The aspartate that ends the target sequence is the landmark of this site, held by the CDR2 loop of the starting nanobody. The target is a YlxR domain-containing protein from Bacillota. Every structure and outcome here comes from computation, with nothing measured at the bench.

Target: MKKIPMRMCVVTRERYPKMELLRIVKTSDGIVVDKTGKVNGHGCYIKRDIEVLNKARKNKILNRIFECDIDESIYEEIEKNID

Starting nanobody: EVQLLESGGGLVQPGGSLRLSCAASGFTSRFDFLYWVRQAPGKGPEWVSTISRRGKMIYYADSVKGRFTISRDNSKNTLYLQMNSLRAEDTAVYYCAKFDGLGGVYAIYYRGQGTLVTVSS

Predicted structure:
């Protein structure tokens, strides 16, 4: 079998199959949720889970990773793309 | 602790249908993606399909899109694979599977003993 791609969730710090994760990318035009895997830029992964999203928001994890403020609209977009 | 038990395999003619079941226990299903993986004789394992806990995210390998349907019933802790328009190349042992990322740096992989599907004239 081809290896299942594994990535680390920046919130849990554990590795999961890539399809269980949502990629978030800082581009020159801002931070976007990458639904295709093809967005150019520095990216990170979070588990597609509401408790993980809430922890990321509370602890400002994305702010630290991207070194900028995270607009609330980004968190709303992430919420639409988790289970 | 985690137990996965596949059933529903058998011998079927090309173009036929089968529905596989997987009884799951021993983990919190509320957050778990579940997987179907198959292994044909003499070949390595091949990913088939994946479903999220609430069923909002469903994925298929290109080789089965349009023919197979994954579903789950969380009240029964059961995963299903409806297989239609079966072909000889679908002949394999089918496993349901789960990955557990809580094992530190590495994901822990669970699967059952499998159920054999044979598609033959």
């Amino acid at each position: 079998m081809k290896k299942i791609p594994m990535r680390m969730c920046v919130v849990t710090r554990e590795r999961y199959p890539k399809m269980e994760l949502l990629r978030i990318v800082k581009t020159s035009d801002g931070i976007v949720v990458d639904k295709t895997g093809k967005v150019n830029g520095h990216g990170c992964y979070i588990k597609r889970d509401i408790e993980v999203l809430n922890k990321a928001r509370k602890n400002k994890i994305l702010n630290r990773i991207f070194e900028c403020d995270i607009d609330e609209s980004i968190y709303e977009e992430i919420e639409k793309n988790i289970d | 602790e985690v137990q996965l038990l596949e059933s529903g395999g058998g011998l079927v003619q090309p173009g036929g249908s089968l529905r596989l079941s997987c009884a799951a226990s021993g983990f919190t299903s509320r957050f778990d993606f579940l997987y179907w993986v198959r292994q044909a004789p003499g070949k390595g394992p091949e990913w088939v399909s994946t479903i999220s806990r609430r069923g909002k995210m469903i994925y298929y390998a290109d080789s089965v899109k349009g023919r197979f349907t994954i579903s789950r019933d969380n009240s029964k802790n059961t995963l299903y694979l409806q297989m239609n328009s079966l072909r000889a190349e679908d002949t394999a042992v089918y496993y349901c599977a789960k990955f557990d990322g809580l094992g530190g740096v590495y994901a822990i992989y669970y699967r059952g003993q499998g159920t054999l599907v044979t598609v033959s004239s």

Numbering runs sequentially along each chain, without an antibody scheme, and all changes are in the binder.

We begin with p.Ser52Met in CDR2, where the serine lies against that aspartate, target Asp83, and hydrogen-bonds to it. If this change is made, binding is predicted to be poorer, so serine stays. The variant cannot be placed reliably, but methionine lacks the hydroxyl and may crowd the loop.

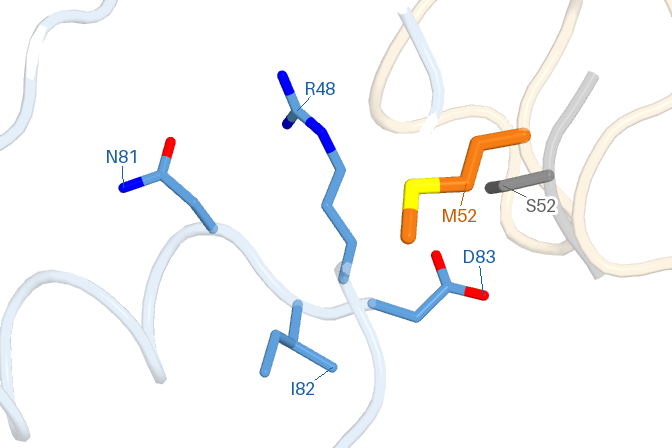
The p.Ser52Met change, old side chain gray and new orange, with target Arg48, Asn81, Ile82 and Asp83 in blue. Here and below, any dashes link polar atoms that lie close in one sampled model; some don't hold up in repeat predictions, and the text doesn't count them.

In CDR1, p.Phe33Arg replaces a ring resting on target Glu20. This goes down as a large predicted regression from the working design. Arginine might seem a natural partner for glutamate, but no dependable pose emerges, and the ring's flat packing surface may matter more than charge.

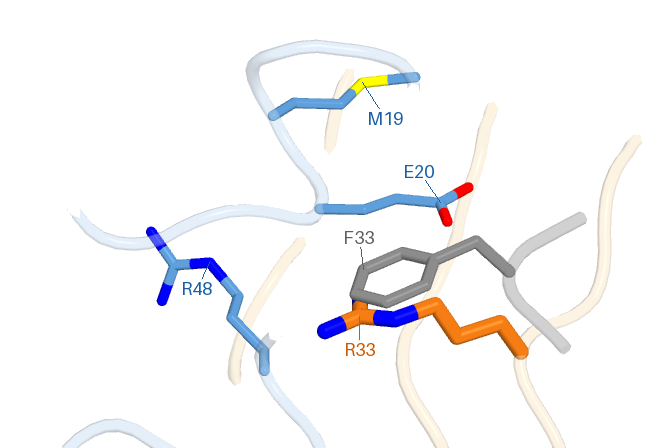
The p.Phe33Arg change with target Met19, Glu20 and Arg48.

The next step combines p.Tyr35Lys, p.Ser52Gly and p.Gly104Lys. The CDR1 tyrosine hydrogen-bonds to target Glu20, the serine holds target Asp83, and the CDR3 glycine grazes target Arg15. The thing to know about this set is that it greatly weakens the modelled interaction, and it is dropped. The pose is uncertain; losing the hydroxyls is a plausible cause, though no single change can be blamed.

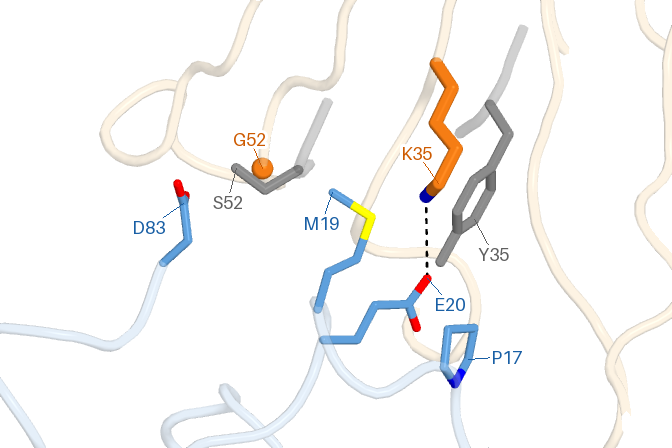
The p.Tyr35Lys and p.Ser52Gly changes with target Pro17, Met19, Glu20 and Asp83.

Then come p.Thr50Arg in CDR2 and p.Leu102Asp and p.Ala107Gly in CDR3. The threonine sits against target Met19 and the alanine against target Met6, while the leucine has no consistent partner. With these changes, predicted binding is poorer, and none is kept. Again there is no trustworthy pose, though disturbed packing on the methionines could explain the loss.

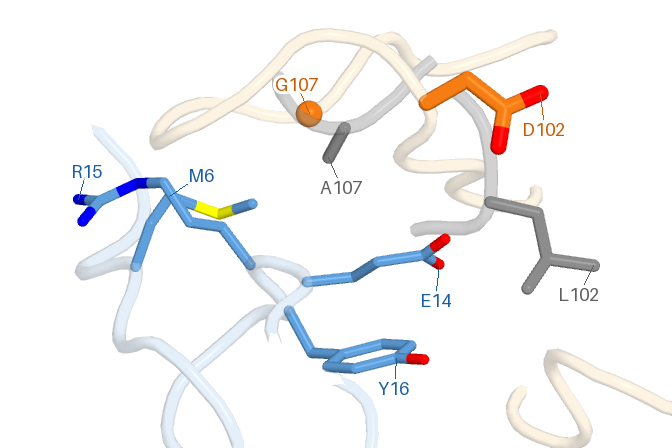
The p.Ala107Gly and p.Leu102Asp changes, laid onto the earlier pose, with target Met6, Glu14, Arg15 and Tyr16.

Back in CDR2, p.Arg54Lys alters a residue that touches target Asp83 and hydrogen-bonds to it through the main chain. The prediction is about level with the working design, which keeps arginine. Lysine preserves those contacts, probably because the bond needs no particular side chain. Nearby, binder Lys56 gains a bond to the backbone of target Ile82, while binder Met57 loses its packing there.

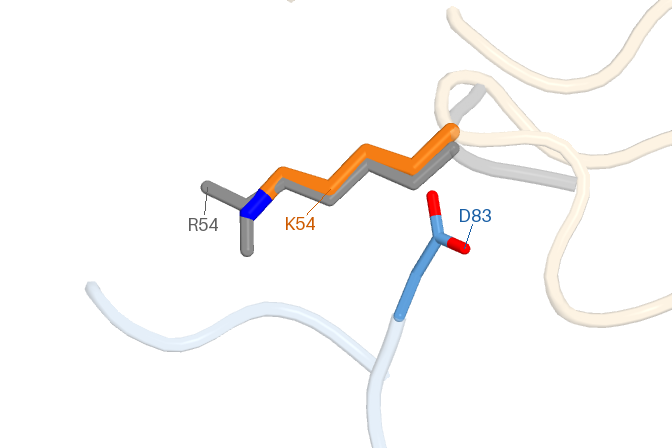
The p.Arg54Lys change with target Asp83.

That CDR2 methionine, lying across target Arg48, Ile82 and Asp83, is replaced in p.Met57Phe. What matters here is that the computed interaction strengthens, making this the working design. The ring keeps those partners and adds target Asn81, suggesting that a broad, rigid side chain covers the chain's end better. Binder Lys56 also gains hydrogen bonds to the target backbone at Lys80 and Ile82, and binder Pro45 a main-chain bond with target Lys2.

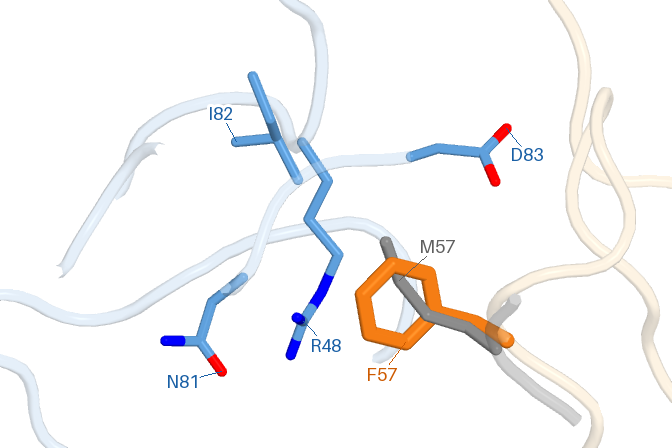
The p.Met57Phe change with target Arg48, Asn81, Ile82 and Asp83.

In CDR3, p.Leu102Gly removes a side chain that now just brushes target Glu14. With the leucine gone, binding is expected to be better, and glycine is carried forward. Its contact is equally faint, and the bond between binder Pro45 and target Lys2 disappears, so the contacts do not explain the gain. Glycine may let the loop settle more comfortably.

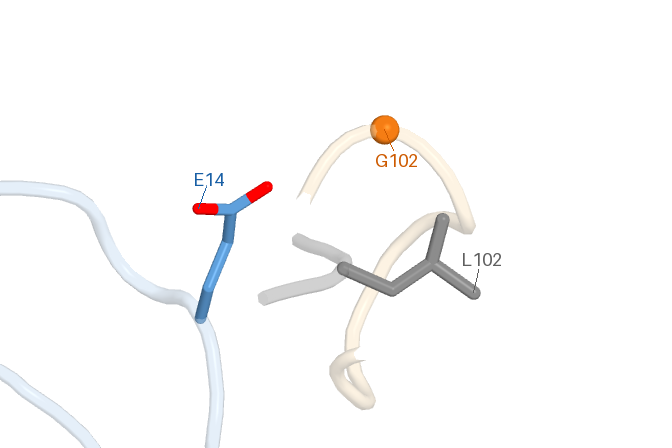
The p.Leu102Gly change, with the old binder laid onto the new pose, beside target Glu14.

Next, p.Ser29Phe in CDR1 accompanies p.Gly104Ser and p.Ala107Arg in CDR3. The serine has no regular partner; the glycine and alanine now only skim target Glu14 and Arg15, respectively. The set registers as a predicted improvement, and all of it joins the working design. Binder Arg107 lies against target Met6 and Tyr16, forms a salt bridge with Glu14 and hydrogen-bonds to the Arg15 backbone. Binder Ser104 bonds to the same glutamate through its main chain, while Phe29 remains unengaged.

The pose also shifts: binder Phe33 and Arg53 reach target Arg48, binder Tyr35 moves its packing from target Met19 and Glu20 to Ile4, and binder Ser52 keeps only its hydrogen bond to target Asp83. Arginine's long stem and charged tip seem suited to this partly greasy, partly acidic strand, but its contribution is not isolated.

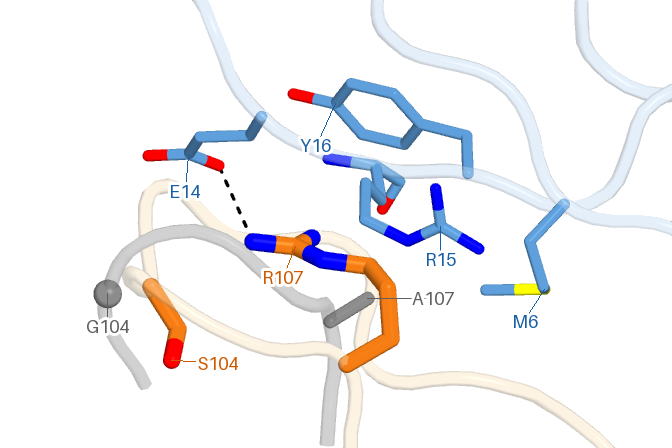
The p.Ala107Arg and p.Gly104Ser changes with target Met6, Glu14, Arg15 and Tyr16.

With p.Phe31Asp, an acid replaces a CDR1 ring that makes no lasting target contact. The point to take is that predicted binding hardly moves, and phenylalanine stays. Aspartate finds no partner either, which probably explains the tolerance. Elsewhere, binder Val37 and Tyr109 meet target Met1, and binder Arg54 loses its bond to the target Asp83 backbone.

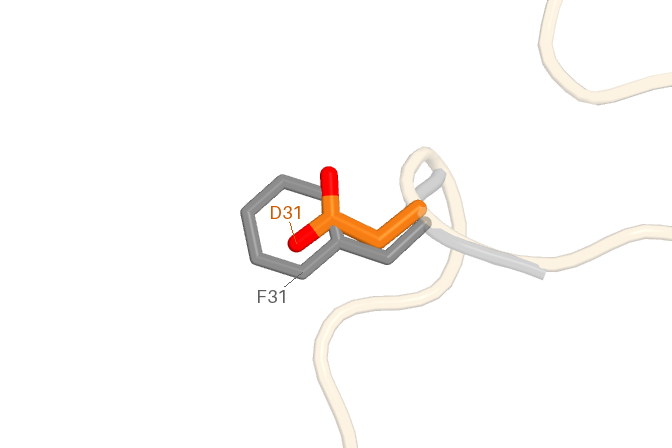
A close-up of p.Phe31Asp.

In CDR3, p.Gly103Ser adds a small side chain where glycine grazes target Glu14. If it is made, binding is expected to be comparable, so the working design stands. Serine touches the glutamate just as lightly, apparently with no use for its hydroxyl.

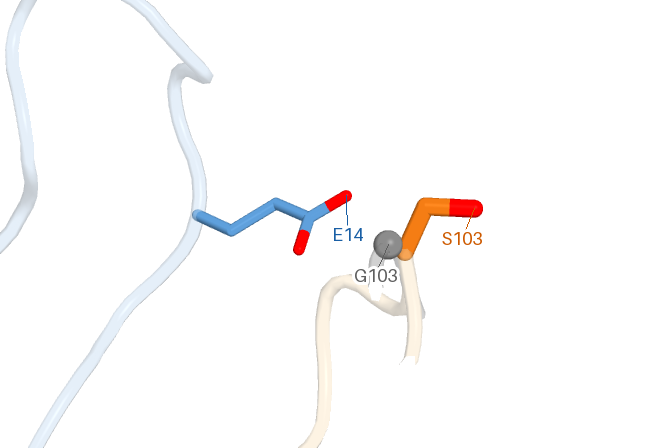
The p.Gly103Ser change with target Glu14.

The change p.Tyr35Gln revisits the CDR1 tyrosine, which now leans on target Ile4 while hydrogen-bonding to Glu20. The result is a steep predicted regression, and tyrosine stays. Glutamine scarcely reaches the isoleucine and loses the bond. Binder Trp47 also leaves target Ile4, and binder Arg53 loses hydrogen bonds to target Arg48 and Asp83. Tyrosine probably supplies both a packing surface and a well-placed hydroxyl, a combination neither glutamine nor the earlier lysine offers.

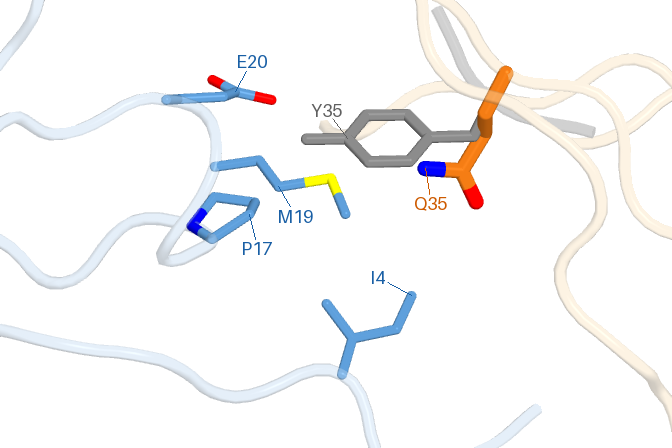
The p.Tyr35Gln change with target Ile4, Pro17, Met19 and Glu20.

Now p.Phe31Asp and p.Gly103Ser return alongside p.Ile58Lys in CDR2. Of the old residues, only the glycine has even a glancing contact, with target Glu14. The thing to know is that the modelled interaction is essentially unaltered, and nothing is adopted. The new residues remain just as peripheral, presumably the reason, although binder Trp47, Arg54 and Phe57 shed contacts with target Ile4, Asp83 and Arg48, respectively.

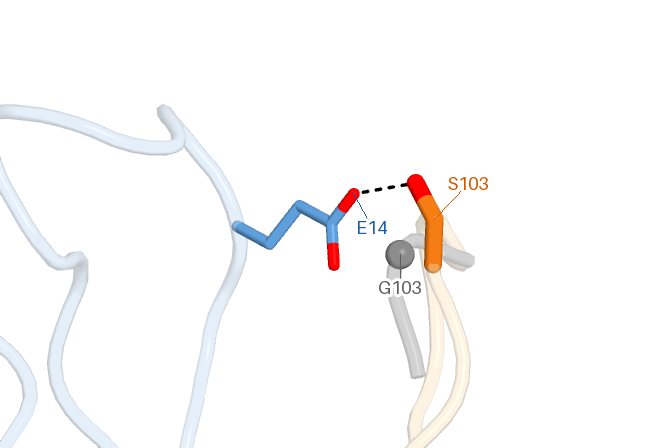
The p.Gly103Ser change in this combination, with target Glu14.

Another step joins p.Thr50Trp and p.Ser52Thr in CDR2 with p.Arg107Tyr in CDR3. The old threonine touches target Met19, the serine bonds to target Asp83, and the arginine engages target Met6 and Glu14 through Tyr16. With these made, predicted binding is far poorer, and the set is discarded. The new CDR2 residues keep those partners, but tyrosine retains only target Met6. Binder Trp47 loses target Met19, binder Tyr35 moves from target Ile4 to Met19, and binder Arg53 loses its bond to target Arg48. The missing salt bridge and tryptophan's bulk are both plausible causes, and this step cannot separate them.

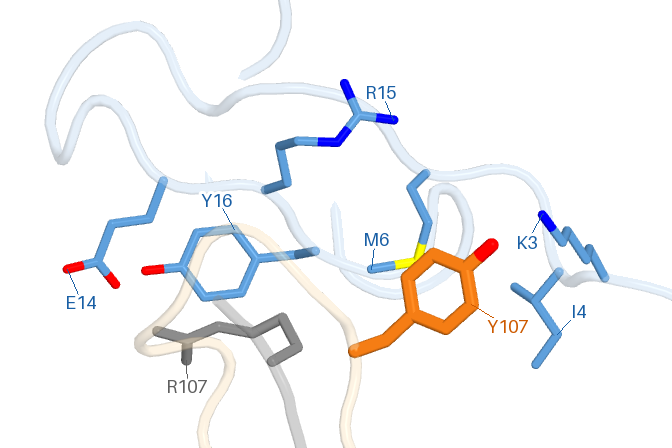
The p.Arg107Tyr change with target Met6, Glu14, Arg15, Tyr16 and their neighbours.

In CDR3, p.Phe99Tyr adds a hydroxyl to a ring seated on target Ile4 and Pro17. This counts as no real predicted change from the working design, which retains phenylalanine. Tyrosine sits on the same residues, suggesting that the ring does the work, though binder Arg53 loses its packing against target Asp83.

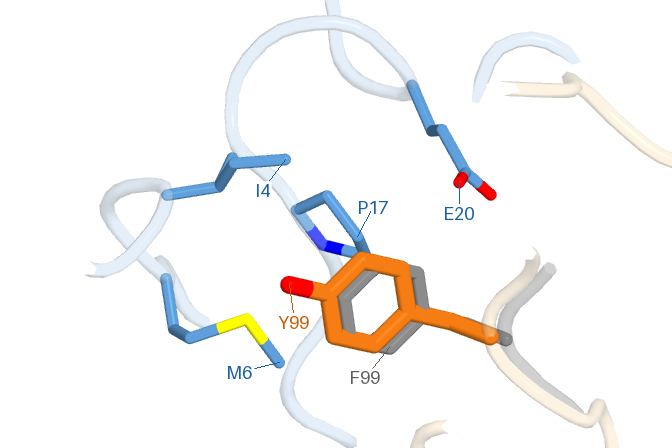
The p.Phe99Tyr change with target Ile4, Met6, Pro17 and Glu20.

Further along CDR3, p.Val105Thr replaces a valine with no persistent partner. The upshot is that computed binding stays about the same, and valine remains. Threonine, similar in shape, merely brushes target Arg15, probably too lightly to matter.

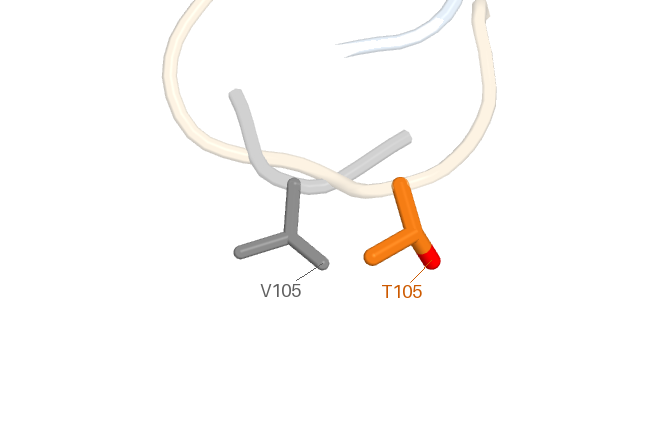
A close-up of p.Val105Thr.

In the same loop, p.Gly101Ser alters a glycine whose backbone hydrogen-bonds to target Lys47. With serine there, predicted binding is comparable, and glycine is kept. The bond gives way to a faint touch, so it may contribute little.

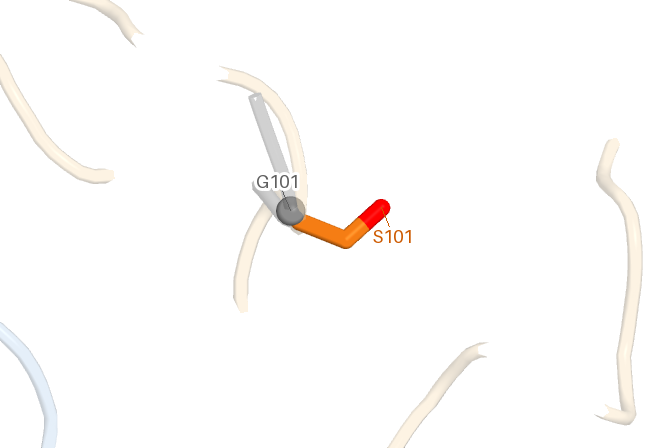
A close-up of p.Gly101Ser.

The best design overall carries p.Ser29Phe, p.Met57Phe, p.Leu102Gly, p.Gly104Ser and p.Ala107Arg. It is predicted to bind far better than the start, with a confidently modelled interface.

Final nanobody: EVQLLESGGGLVQPGGSLRLSCAASGFTFRFDFLYWVRQAPGKGPEWVSTISRRGKFIYYADSVKGRFTISRDNSKNTLYLQMNSLRAEDTAVYYCAKFDGGGSVYRIYYRGQGTLVTVSS

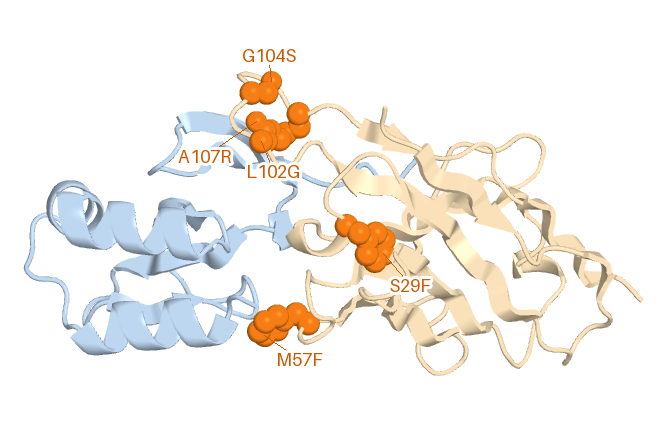
The whole final complex, target pale blue and binder pale orange, with side chains that differ from the start as orange spheres.

The predictions favour a binder that wraps target Asp83 in CDR2 backbone hydrogen bonds, with a small hydroxyl residue at position 52 and an aromatic ring at 57. In the middle of the site, they favour binder Phe33 and Tyr35 against target Glu20, either phenylalanine or tyrosine at 99 over target Ile4 and Pro17, and binder Trp47, Thr50 and Tyr59 around target Met19. In CDR3 they prefer glycine at 102 and, on the evidence of combined changes only, Ser104 and Arg107 facing target Glu14.

They argue against methionine at binder position 52, against flexible polar replacements for the rings at 33 and 35 and, less certainly, against bulk at 50. Binder positions 31, 58, 103 and 105 tolerate the changes tried, but offer no predicted gain.